# Swapping side chains on a nanobody against a DNA repair methyltransferase

The target was methylated-DNA--protein-cysteine methyltransferase from *Pyrococcus furiosus*.

Target sequence: MILEVRKFQVKNKAVYIGTLSEDKIFGIIFSIDEPEVIRHRIPTLINFLEKRLNKKLEIKEGNSGFSDVVFKTLIGKISNEEAAEFIEVSYLTKFERKLYIYLVENVKRGEVITYGELAKILNTSSRAVGAAVKRNPYPIIVPCHRVIGRKNPYLYTPKPEYKKFLLEVEGWTS

Starting nanobody, numbered sequentially rather than by an antibody scheme: EVQLVESGGGVVQPGGSLRLSCAASGFTFSDYAMYWYRQAAGIERELIAAILTSGILHYVDSVKGRFTISRDNSENTMYLQMNSLRAEDTGLYYCARLKESDDDDDEDPGTPDSWGQGTLVTVSS

Predicted starting complex, target first:
Amino acid sequence: MILEVRKFQVKNKAVYIGTLSEDKIFGIIFSIDEPEVIRHRIPTLINFLEKRLNKKLEIKEGNSGFSDVVFKTLIGKISNEEAAEFIEVSYLTKFERKLYIYLVENVKRGEVITYGELAKILNTSSRAVGAAVKRNPYPIIVPCHRVIGRKNPYLYTPKPEYKKFLLEVEGWTS
Amino acid sequence: EVQLVESGGGVVQPGGSLRLSCAASGFTFSDYAMYWYRQAAGIERELIAAILTSGILHYVDSVKGRFTISRDNSENTMYLQMNSLRAEDTGLYYCARLKESDDDDDEDPGTPDSWGQGTLVTVSS
Repeated sequence: MILEVRKFQVKNKAVYIGTLSEDKIFGIIFSIDEPEVIRHRIPTLINFLEKRLNKKLEIKEGNSGFSDVVFKTLIGKISNEEAAEFIEVSYLTKFERKLYIYLVENVKRGEVITYGELAKILNTSSRAVGAAVKRNPYPIIVPCHRVIGRKNPYLYTPKPEYKKFLLEVEGWTS
Repeated sequence: EVQLVESGGGVVQPGGSLRLSCAASGFTFSDYAMYWYRQAAGIERELIAAILTSGILHYVDSVKGRFTISRDNSENTMYLQMNSLRAEDTGLYYCARLKESDDDDDEDPGTPDSWGQGTLVTVSS
């Protein structure tokens, strides 16, 4: 797999985007903090992928160009649907595919959906939606940041400031 | 007390149209996502369309492009415009308000906290 990490400027912030890929994107990490945050999180993403693929991964640093796809999605130059053509989904569960595809196709930039609303549509629990949103390996492309709590927009969100940033870039305010 | 009253059902030929209404009372209508369900004979009640609090519309594949859900918050009324009706659209149509919980397990998925009595739609040649 190729690891590409690039720095971009978005509004007044440096945004670091990392991708793990072959012919498609297997996983994405981004940071609005120091670049070392990505380096500390990359092993977690690799471990997640190794478990899902049931194999050891060999990682080479390089230029894939996929961080540009993620960046263009972040700034709205391409749609989530267009960007989703570049992600590898074969290792996802059926539930994860159903949920992530629904978000890509039906919750547009600048829109939001609640955990409860999405749970009813998918005939599942809000907790199951929250867990799948939290483990999303394709942040930005699969717009799980658009899933909010009805009373607390940052429900099930480990890093609320990252979700706030993504929503603000899309022009959504509570 | 929450009340939901469906109307507008009837008998129609294939290819015809009907407009269903759901009059709501006893709650702040604009604060809730509203749902249409359909129950055909021998089949479990199925979600067919939703209008979410954000204004996002949801349709199942079997009705997408033929049915249009809408709401008028000033009239506390939800609508379902059904066009190009088919025999398989025959059934009881219910409007529903589903209880939302951000924090709880949904012990009763797809179970609304309020239903109407239903309005019958019959599509026959």

All structures and binding outcomes here were computed, not measured.

## Round 1: Pro109 to aspartate

The first swap put aspartate in place of Pro109, a CDR3 residue that grazed the target's Asn123 and Thr124. This sequence was predicted to bind more loosely. No reliable pose emerged, perhaps because proline's rigidity had helped shape the loop. The starting design remained the incumbent, the best so far.

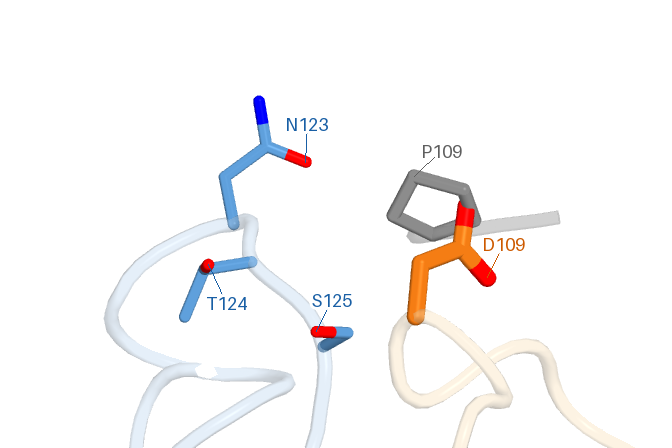
Aspartate (orange) in place of Pro109 (gray), with target Asn123, Thr124 and Ser125 (blue). Dashes in these pictures mark polar contacts in a single prediction; the text counts only contacts that most of the models share.

## Round 2: Leu52 to methionine, Thr53 to serine

CDR2 took methionine in place of Leu52, which lay against target Ile113, Glu117 and Ile121, and serine in place of Thr53, which hydrogen-bonded to that glutamate. Predicted binding afterward was weaker. The binder could not be placed with confidence, and neither swap could be blamed alone.

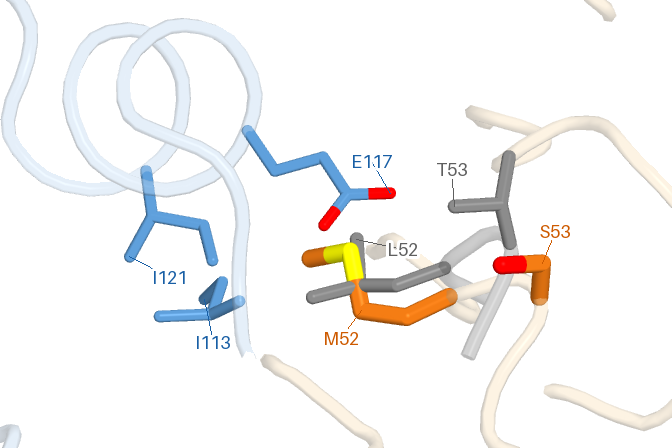
Methionine and serine at binder positions 52 and 53, with target Ile113, Glu117 and Ile121.

## Round 3: Tyr35 and Glu100 to lysine, Leu52 to arginine

Arginine went in place of Leu52, and lysines in place of Tyr35, which touched target Lys120, and Glu100, which hydrogen-bonded to target Thr114. There was reason to expect weaker binding. The pose was uncertain, but positive charges plausibly fitted poorly beside the target's lysine and the isoleucines that leucine had covered.

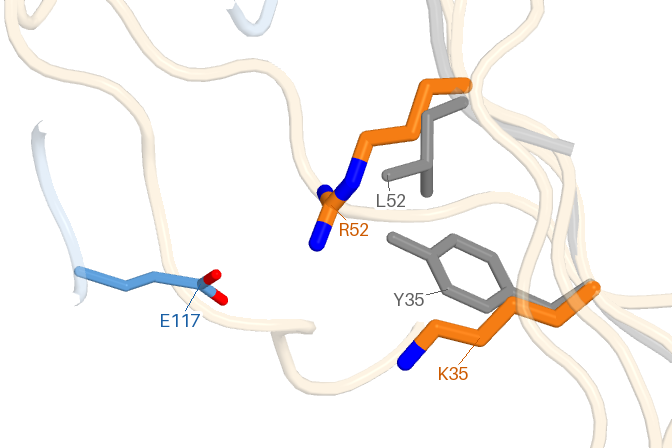
Binder Arg52 and Lys35 with target Glu117, the old binder overlaid on the new pose.

## Round 4: Ile56 to lysine, Leu98 and Glu100 to tyrosine

Lysine went in place of Ile56, which rested on target Val107 and Glu111. Tyrosines went in place of Leu98 and Glu100, which contacted target Lys120 and Thr114 respectively. The variant was a keeper, predicted to bind better, and became the incumbent.

Binder Lys56 formed a salt bridge with target Glu111 and a hydrogen bond to the backbone of target Asn106. The tyrosines at 98 and 100 lay against target Lys120 and Arg150, while the pose shifted and shed some other contacts. The new charge pair may have helped, though the three swaps shared the credit.

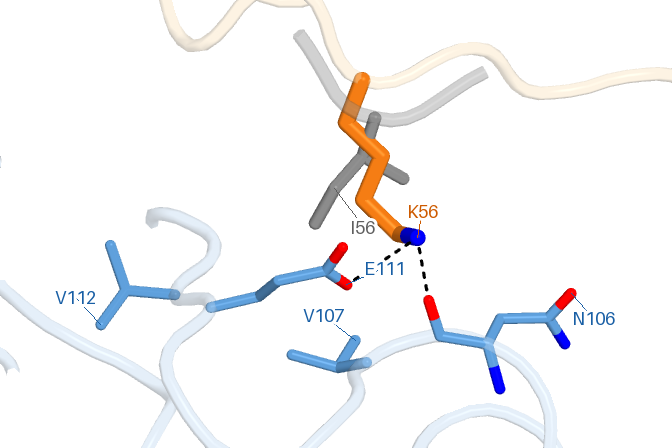
Lysine in place of Ile56, with target Asn106, Val107 and Glu111.

## Round 5: Ala33 to glycine, Tyr98 to leucine

Glycine went in place of Ala33, a CDR1 residue brushing target Glu117, and leucine in place of Tyr98, beside target Lys120. Were the binder to take on both, the predicted result would be a large loss of binding. No dependable pose was found. A looser CDR1 or the missing aromatic ring could have been responsible.

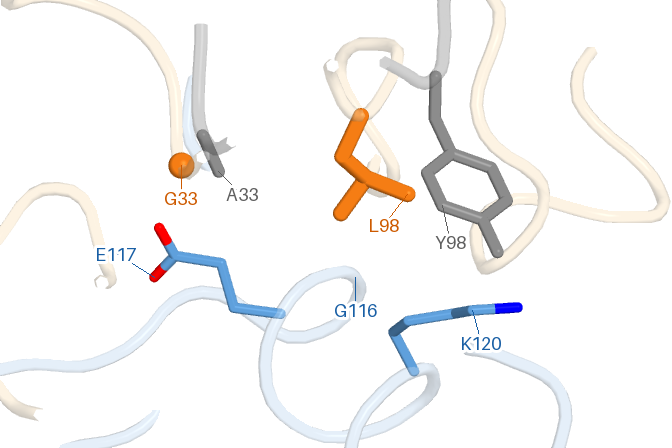
Leucine and glycine at binder positions 98 and 33, with target Gly116, Glu117 and Lys120.

## Round 6: Tyr98 to leucine, Tyr100 to glutamate, Pro109 to aspartate

This round put leucine in place of Tyr98, glutamate in place of Tyr100 and aspartate in place of Pro109. The old residues touched target Lys120, Arg150 and Ser125, respectively. Calculations indicated that the combination disfavored complex formation.

In a shifted pose, leucine still met target Lys120, glutamate pressed near the like-charged target Glu117, and aspartate found no lasting partner. Their effects could not be separated.

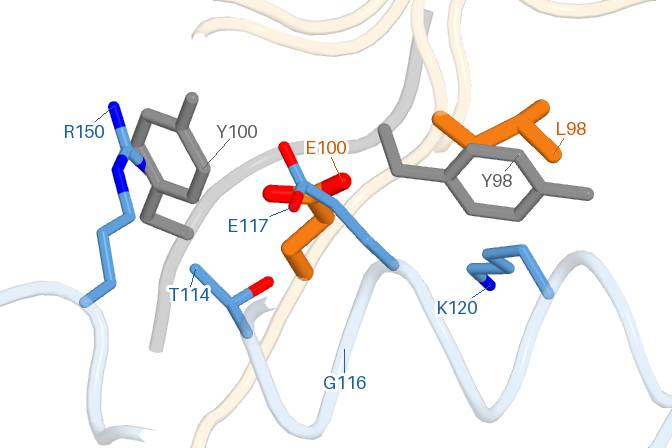
Binder Glu100 and Leu98 with target Glu117, Lys120 and Arg150, the old binder overlaid.

## Round 7: Thr53 to serine, Pro112 to histidine

Serine went in place of Thr53, a partner of target Glu117, and histidine in place of Pro112, which had no stable target contact. The sequence containing both was predicted to bind slightly more tightly and became the incumbent.

Serine kept both hydrogen bonds, and histidine gained no steady partner. As the pose shifted, binder Ala33 settled against target Glu117 and binder Asp102 bonded to the backbone of target Arg150. The benefit may have been indirect. Serine's acceptance here also cast suspicion on methionine in round 2.

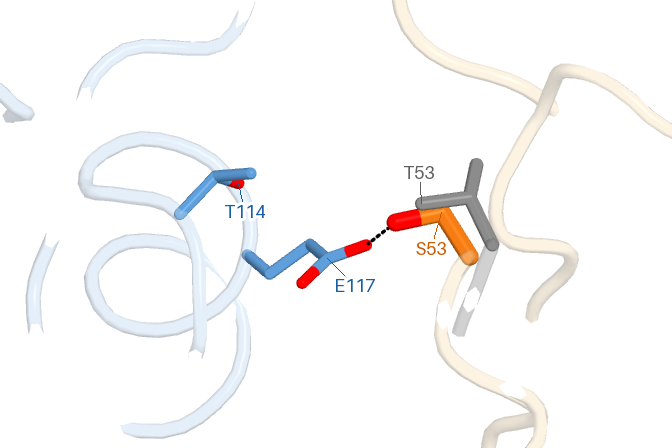
Serine in place of Thr53, with target Thr114 and Glu117.

## Round 8: Tyr100 to glutamate

Glutamate went in place of Tyr100, which leaned on target Arg150. Computed binding after this lone swap was stronger, and it was carried forward.

The glutamate hydrogen-bonded to the target's Thr114 and Gly116 backbone and still touched its Arg150, which binder Tyr32 now engaged too. These bonds apparently outweighed repulsion from target Glu117. In hindsight, round 4's gain probably came from the binder's Lys56, Tyr98 or both.

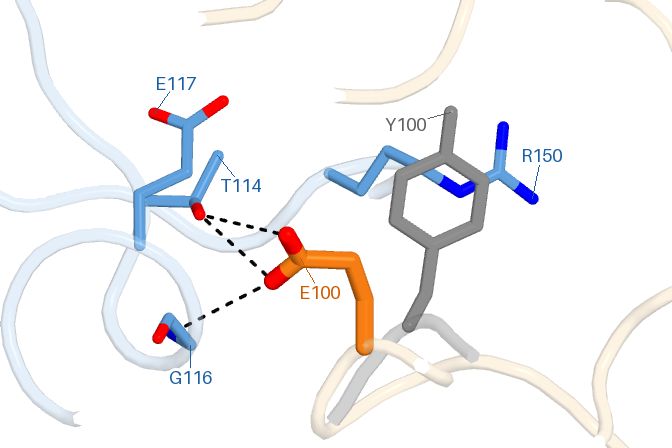
Glutamate in place of Tyr100, with target Thr114, Gly116, Glu117 and Arg150.

## Round 9: Ala33 to histidine, Glu100 to arginine

Histidine went in place of Ala33, against target Glu117, and arginine in place of Glu100, bonded to target Thr114 and Gly116. There was reason to expect much weaker binding. The pose was unresolved, but histidine may have crowded a small space, while arginine would have brought positive charge toward target Arg150.

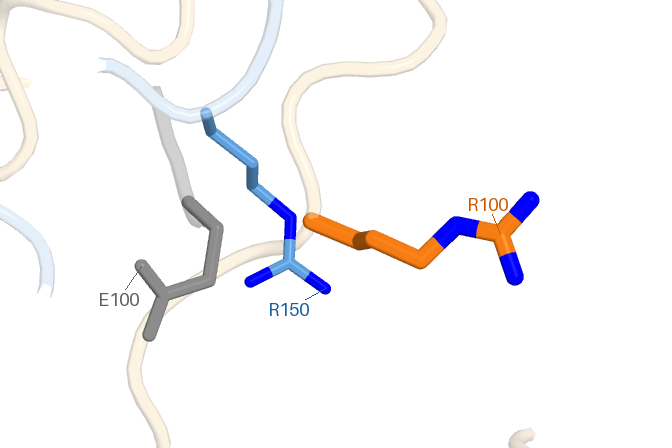
Arginine in place of Glu100, with target Arg150 and the old binder overlaid.

## Round 10: Ala33 to glycine, Leu52 to methionine, Lys56 to isoleucine

Glycine in place of Ala33 and methionine in place of Leu52 altered two contacts with target Glu117. Isoleucine went in place of Lys56, the partner of target Asn106 and Glu111. The variant was dropped, its predicted binding probably worse.

Methionine kept leucine's partners, but glycine only skimmed target Glu117. Isoleucine touched target Val107 and Glu111 without lysine's polar bonds, a possible cost.

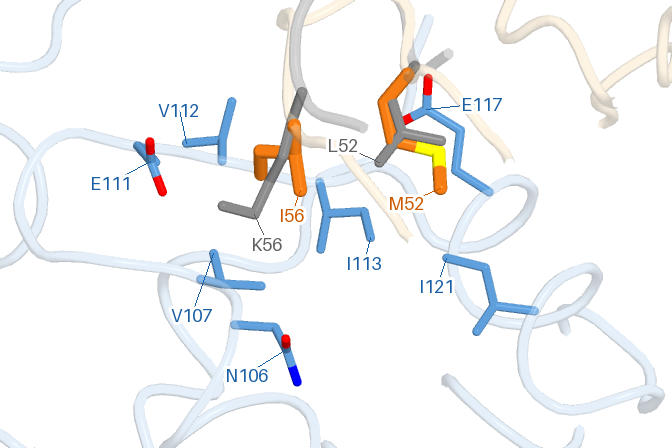
Isoleucine and methionine at binder positions 56 and 52, with target Val107, Glu111, Ile113 and Ile121.

## Round 11: Tyr98 to aspartate

Aspartate went in place of Tyr98, which lay against target Lys120. Were the binder to adopt it, a loss of binding would be expected.

Aspartate made a salt bridge with that lysine but sat near the negative target Glu117. The pose moved, and binder Asp31 and Tyr32 lost their bonds to target Arg150. The new charge pair seemingly could not repay the repulsion and lost packing.

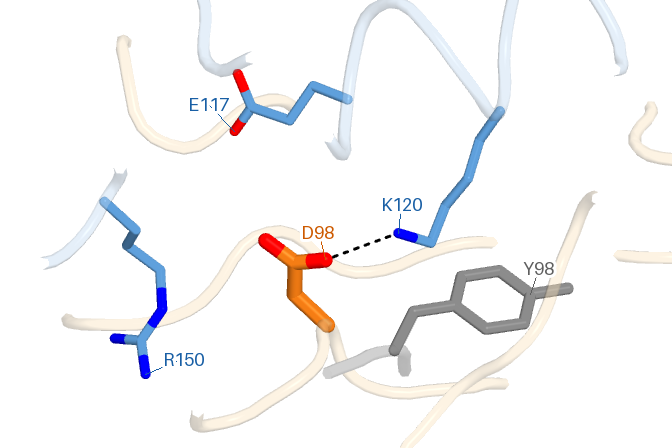
Aspartate in place of Tyr98, with target Glu117, Lys120 and Arg150.

## Round 12: Leu52 to tyrosine, Glu100 to aspartate

Tyrosine went in place of Leu52, on target Ile113 and Ile121, and aspartate in place of Glu100, bonded to target Thr114 and Gly116. Calculations indicated that the pair strongly disfavored complex formation. No trustworthy pose remained. Tyrosine may have been too bulky, or aspartate too short to reach glutamate's partners.

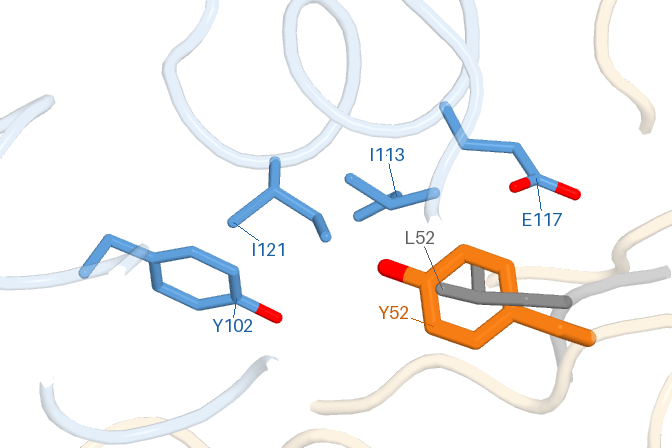
Tyrosine in place of Leu52, with target Tyr102, Ile113, Glu117 and Ile121.

## Round 13: Lys56 to valine

Valine went in place of Lys56, which bonded to target Asn106 and Glu111. This sequence was predicted to bind far more loosely, with no settled pose. Losing lysine's polar bonds likely mattered. Isoleucine also lacked them yet had allowed a pose, so valine's shorter reach may have added to the cost.

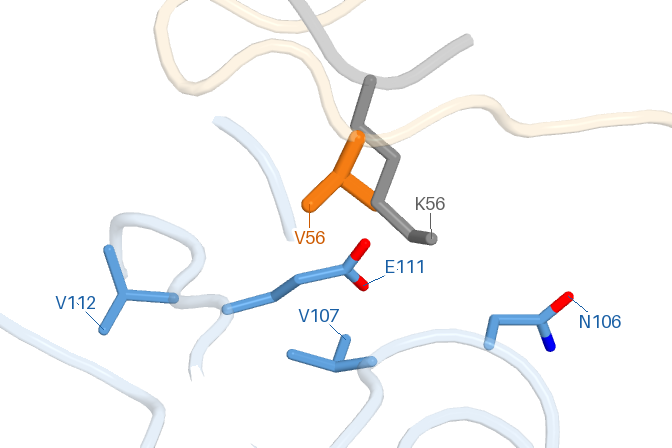
Valine in place of Lys56, with target Asn106, Val107 and Glu111.

## Round 14: Ser54 to tryptophan, Tyr98 to aspartate, Glu100 to leucine

Tryptophan went in place of Ser54, which grazed target Val112. Aspartate in place of Tyr98 and leucine in place of Glu100 changed the partners of target Lys120 and Thr114. Modelled binding afterward was much weaker.

In a shifted pose, tryptophan spread across target residues including Ile148 and Trp172, and aspartate paired with target Lys120. Leucine touched target Arg150 but lacked glutamate's hydrogen bonds. The CDR3 losses may have outweighed any added packing.

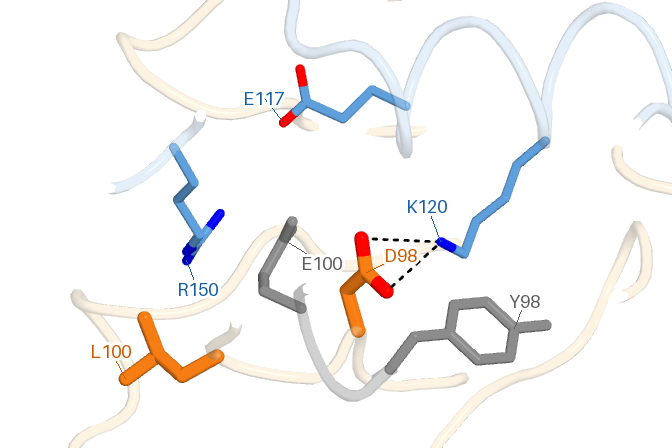
Binder Leu100 and Asp98 with target Glu117, Lys120 and Arg150, the old binder overlaid.

## Round 15: Ser101 to tyrosine

Tyrosine went in place of Ser101, which hydrogen-bonded to target Ser126 and touched target Tyr156. There was reason to expect weaker binding.

The ring reached the target's Tyr115, Ser126, Leu155 and Tyr156. However, serine's hydrogen bond disappeared, as did the one from binder Glu100 to target Gly116. Those bonds were perhaps worth more than the contacts gained.

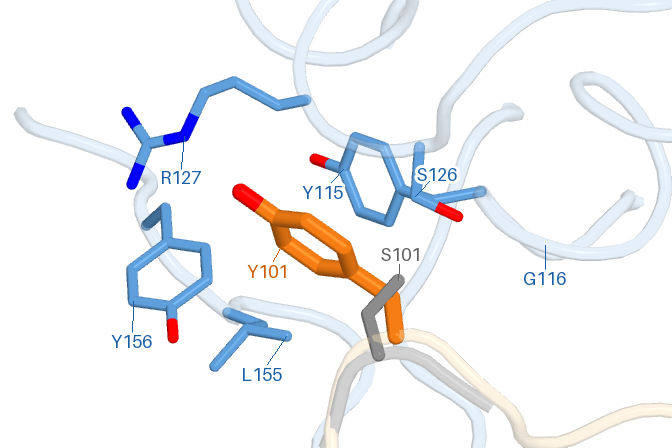
Tyrosine in place of Ser101, with target Tyr115, Ser126, Leu155 and Tyr156.

## Round 16: Leu52 and Glu100 to proline, Lys56 to valine

Prolines went in place of Leu52 and Glu100, and valine in place of Lys56. The old residues' target partners included Ile113, Thr114 and Glu111, respectively. The variant was dropped, predicted to bind far worse, and had no convincing pose. Valine alone had already been costly, and the prolines may also have distorted their loops.

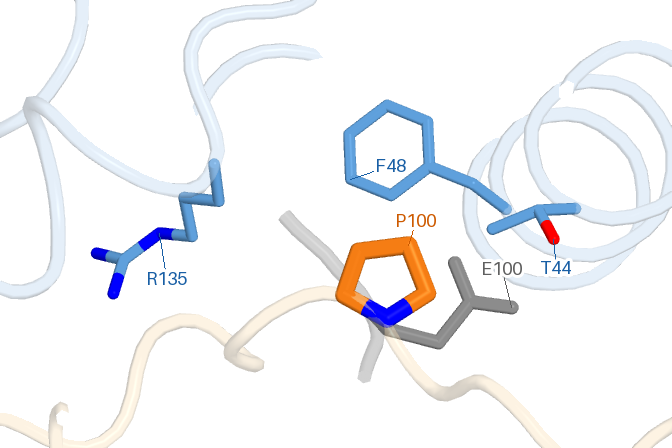
Proline in place of Glu100, with target Thr44, Phe48 and Arg135 and the old binder overlaid.

## What this target wants from a binder

The best design came from round 8 and was predicted to bind far better than the start. It carried Ser53, Lys56, Tyr98 and His112, with the original Glu100 restored.

Final sequence: EVQLVESGGGVVQPGGSLRLSCAASGFTFSDYAMYWYRQAAGIERELIAAILSSGKLHYVDSVKGRFTISRDNSENTMYLQMNSLRAEDTGLYYCARYKESDDDDDEDPGTHDSWGQGTLVTVSS

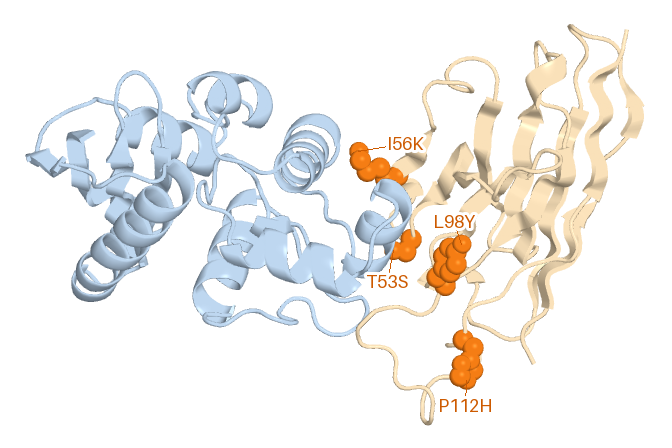
The final complex, with the target pale blue, the binder pale orange and changed side chains as orange spheres.

The predictions most clearly favored lysine at binder position 56 for target Asn106 and Glu111, glutamate at 100 for target Thr114 and Gly116, tyrosine at 98 against target Lys120, and a small serine at 101 for target Ser126.

Combined swaps suggested, less firmly, keeping leucine at 52 on the target's isoleucines and alanine at 33 beside its Glu117. Either serine or threonine at 53 could hydrogen-bond to that glutamate. The binder's Asp31, Tyr32, Asp102, Asp103 and Asp108 surrounded target Arg150, though none was varied.

The predictions argued against valine at 56, aspartate at 98 and a bulky ring at 101. On this surface, an extra salt bridge or broader contact tended not to pay when it displaced existing hydrogen bonds.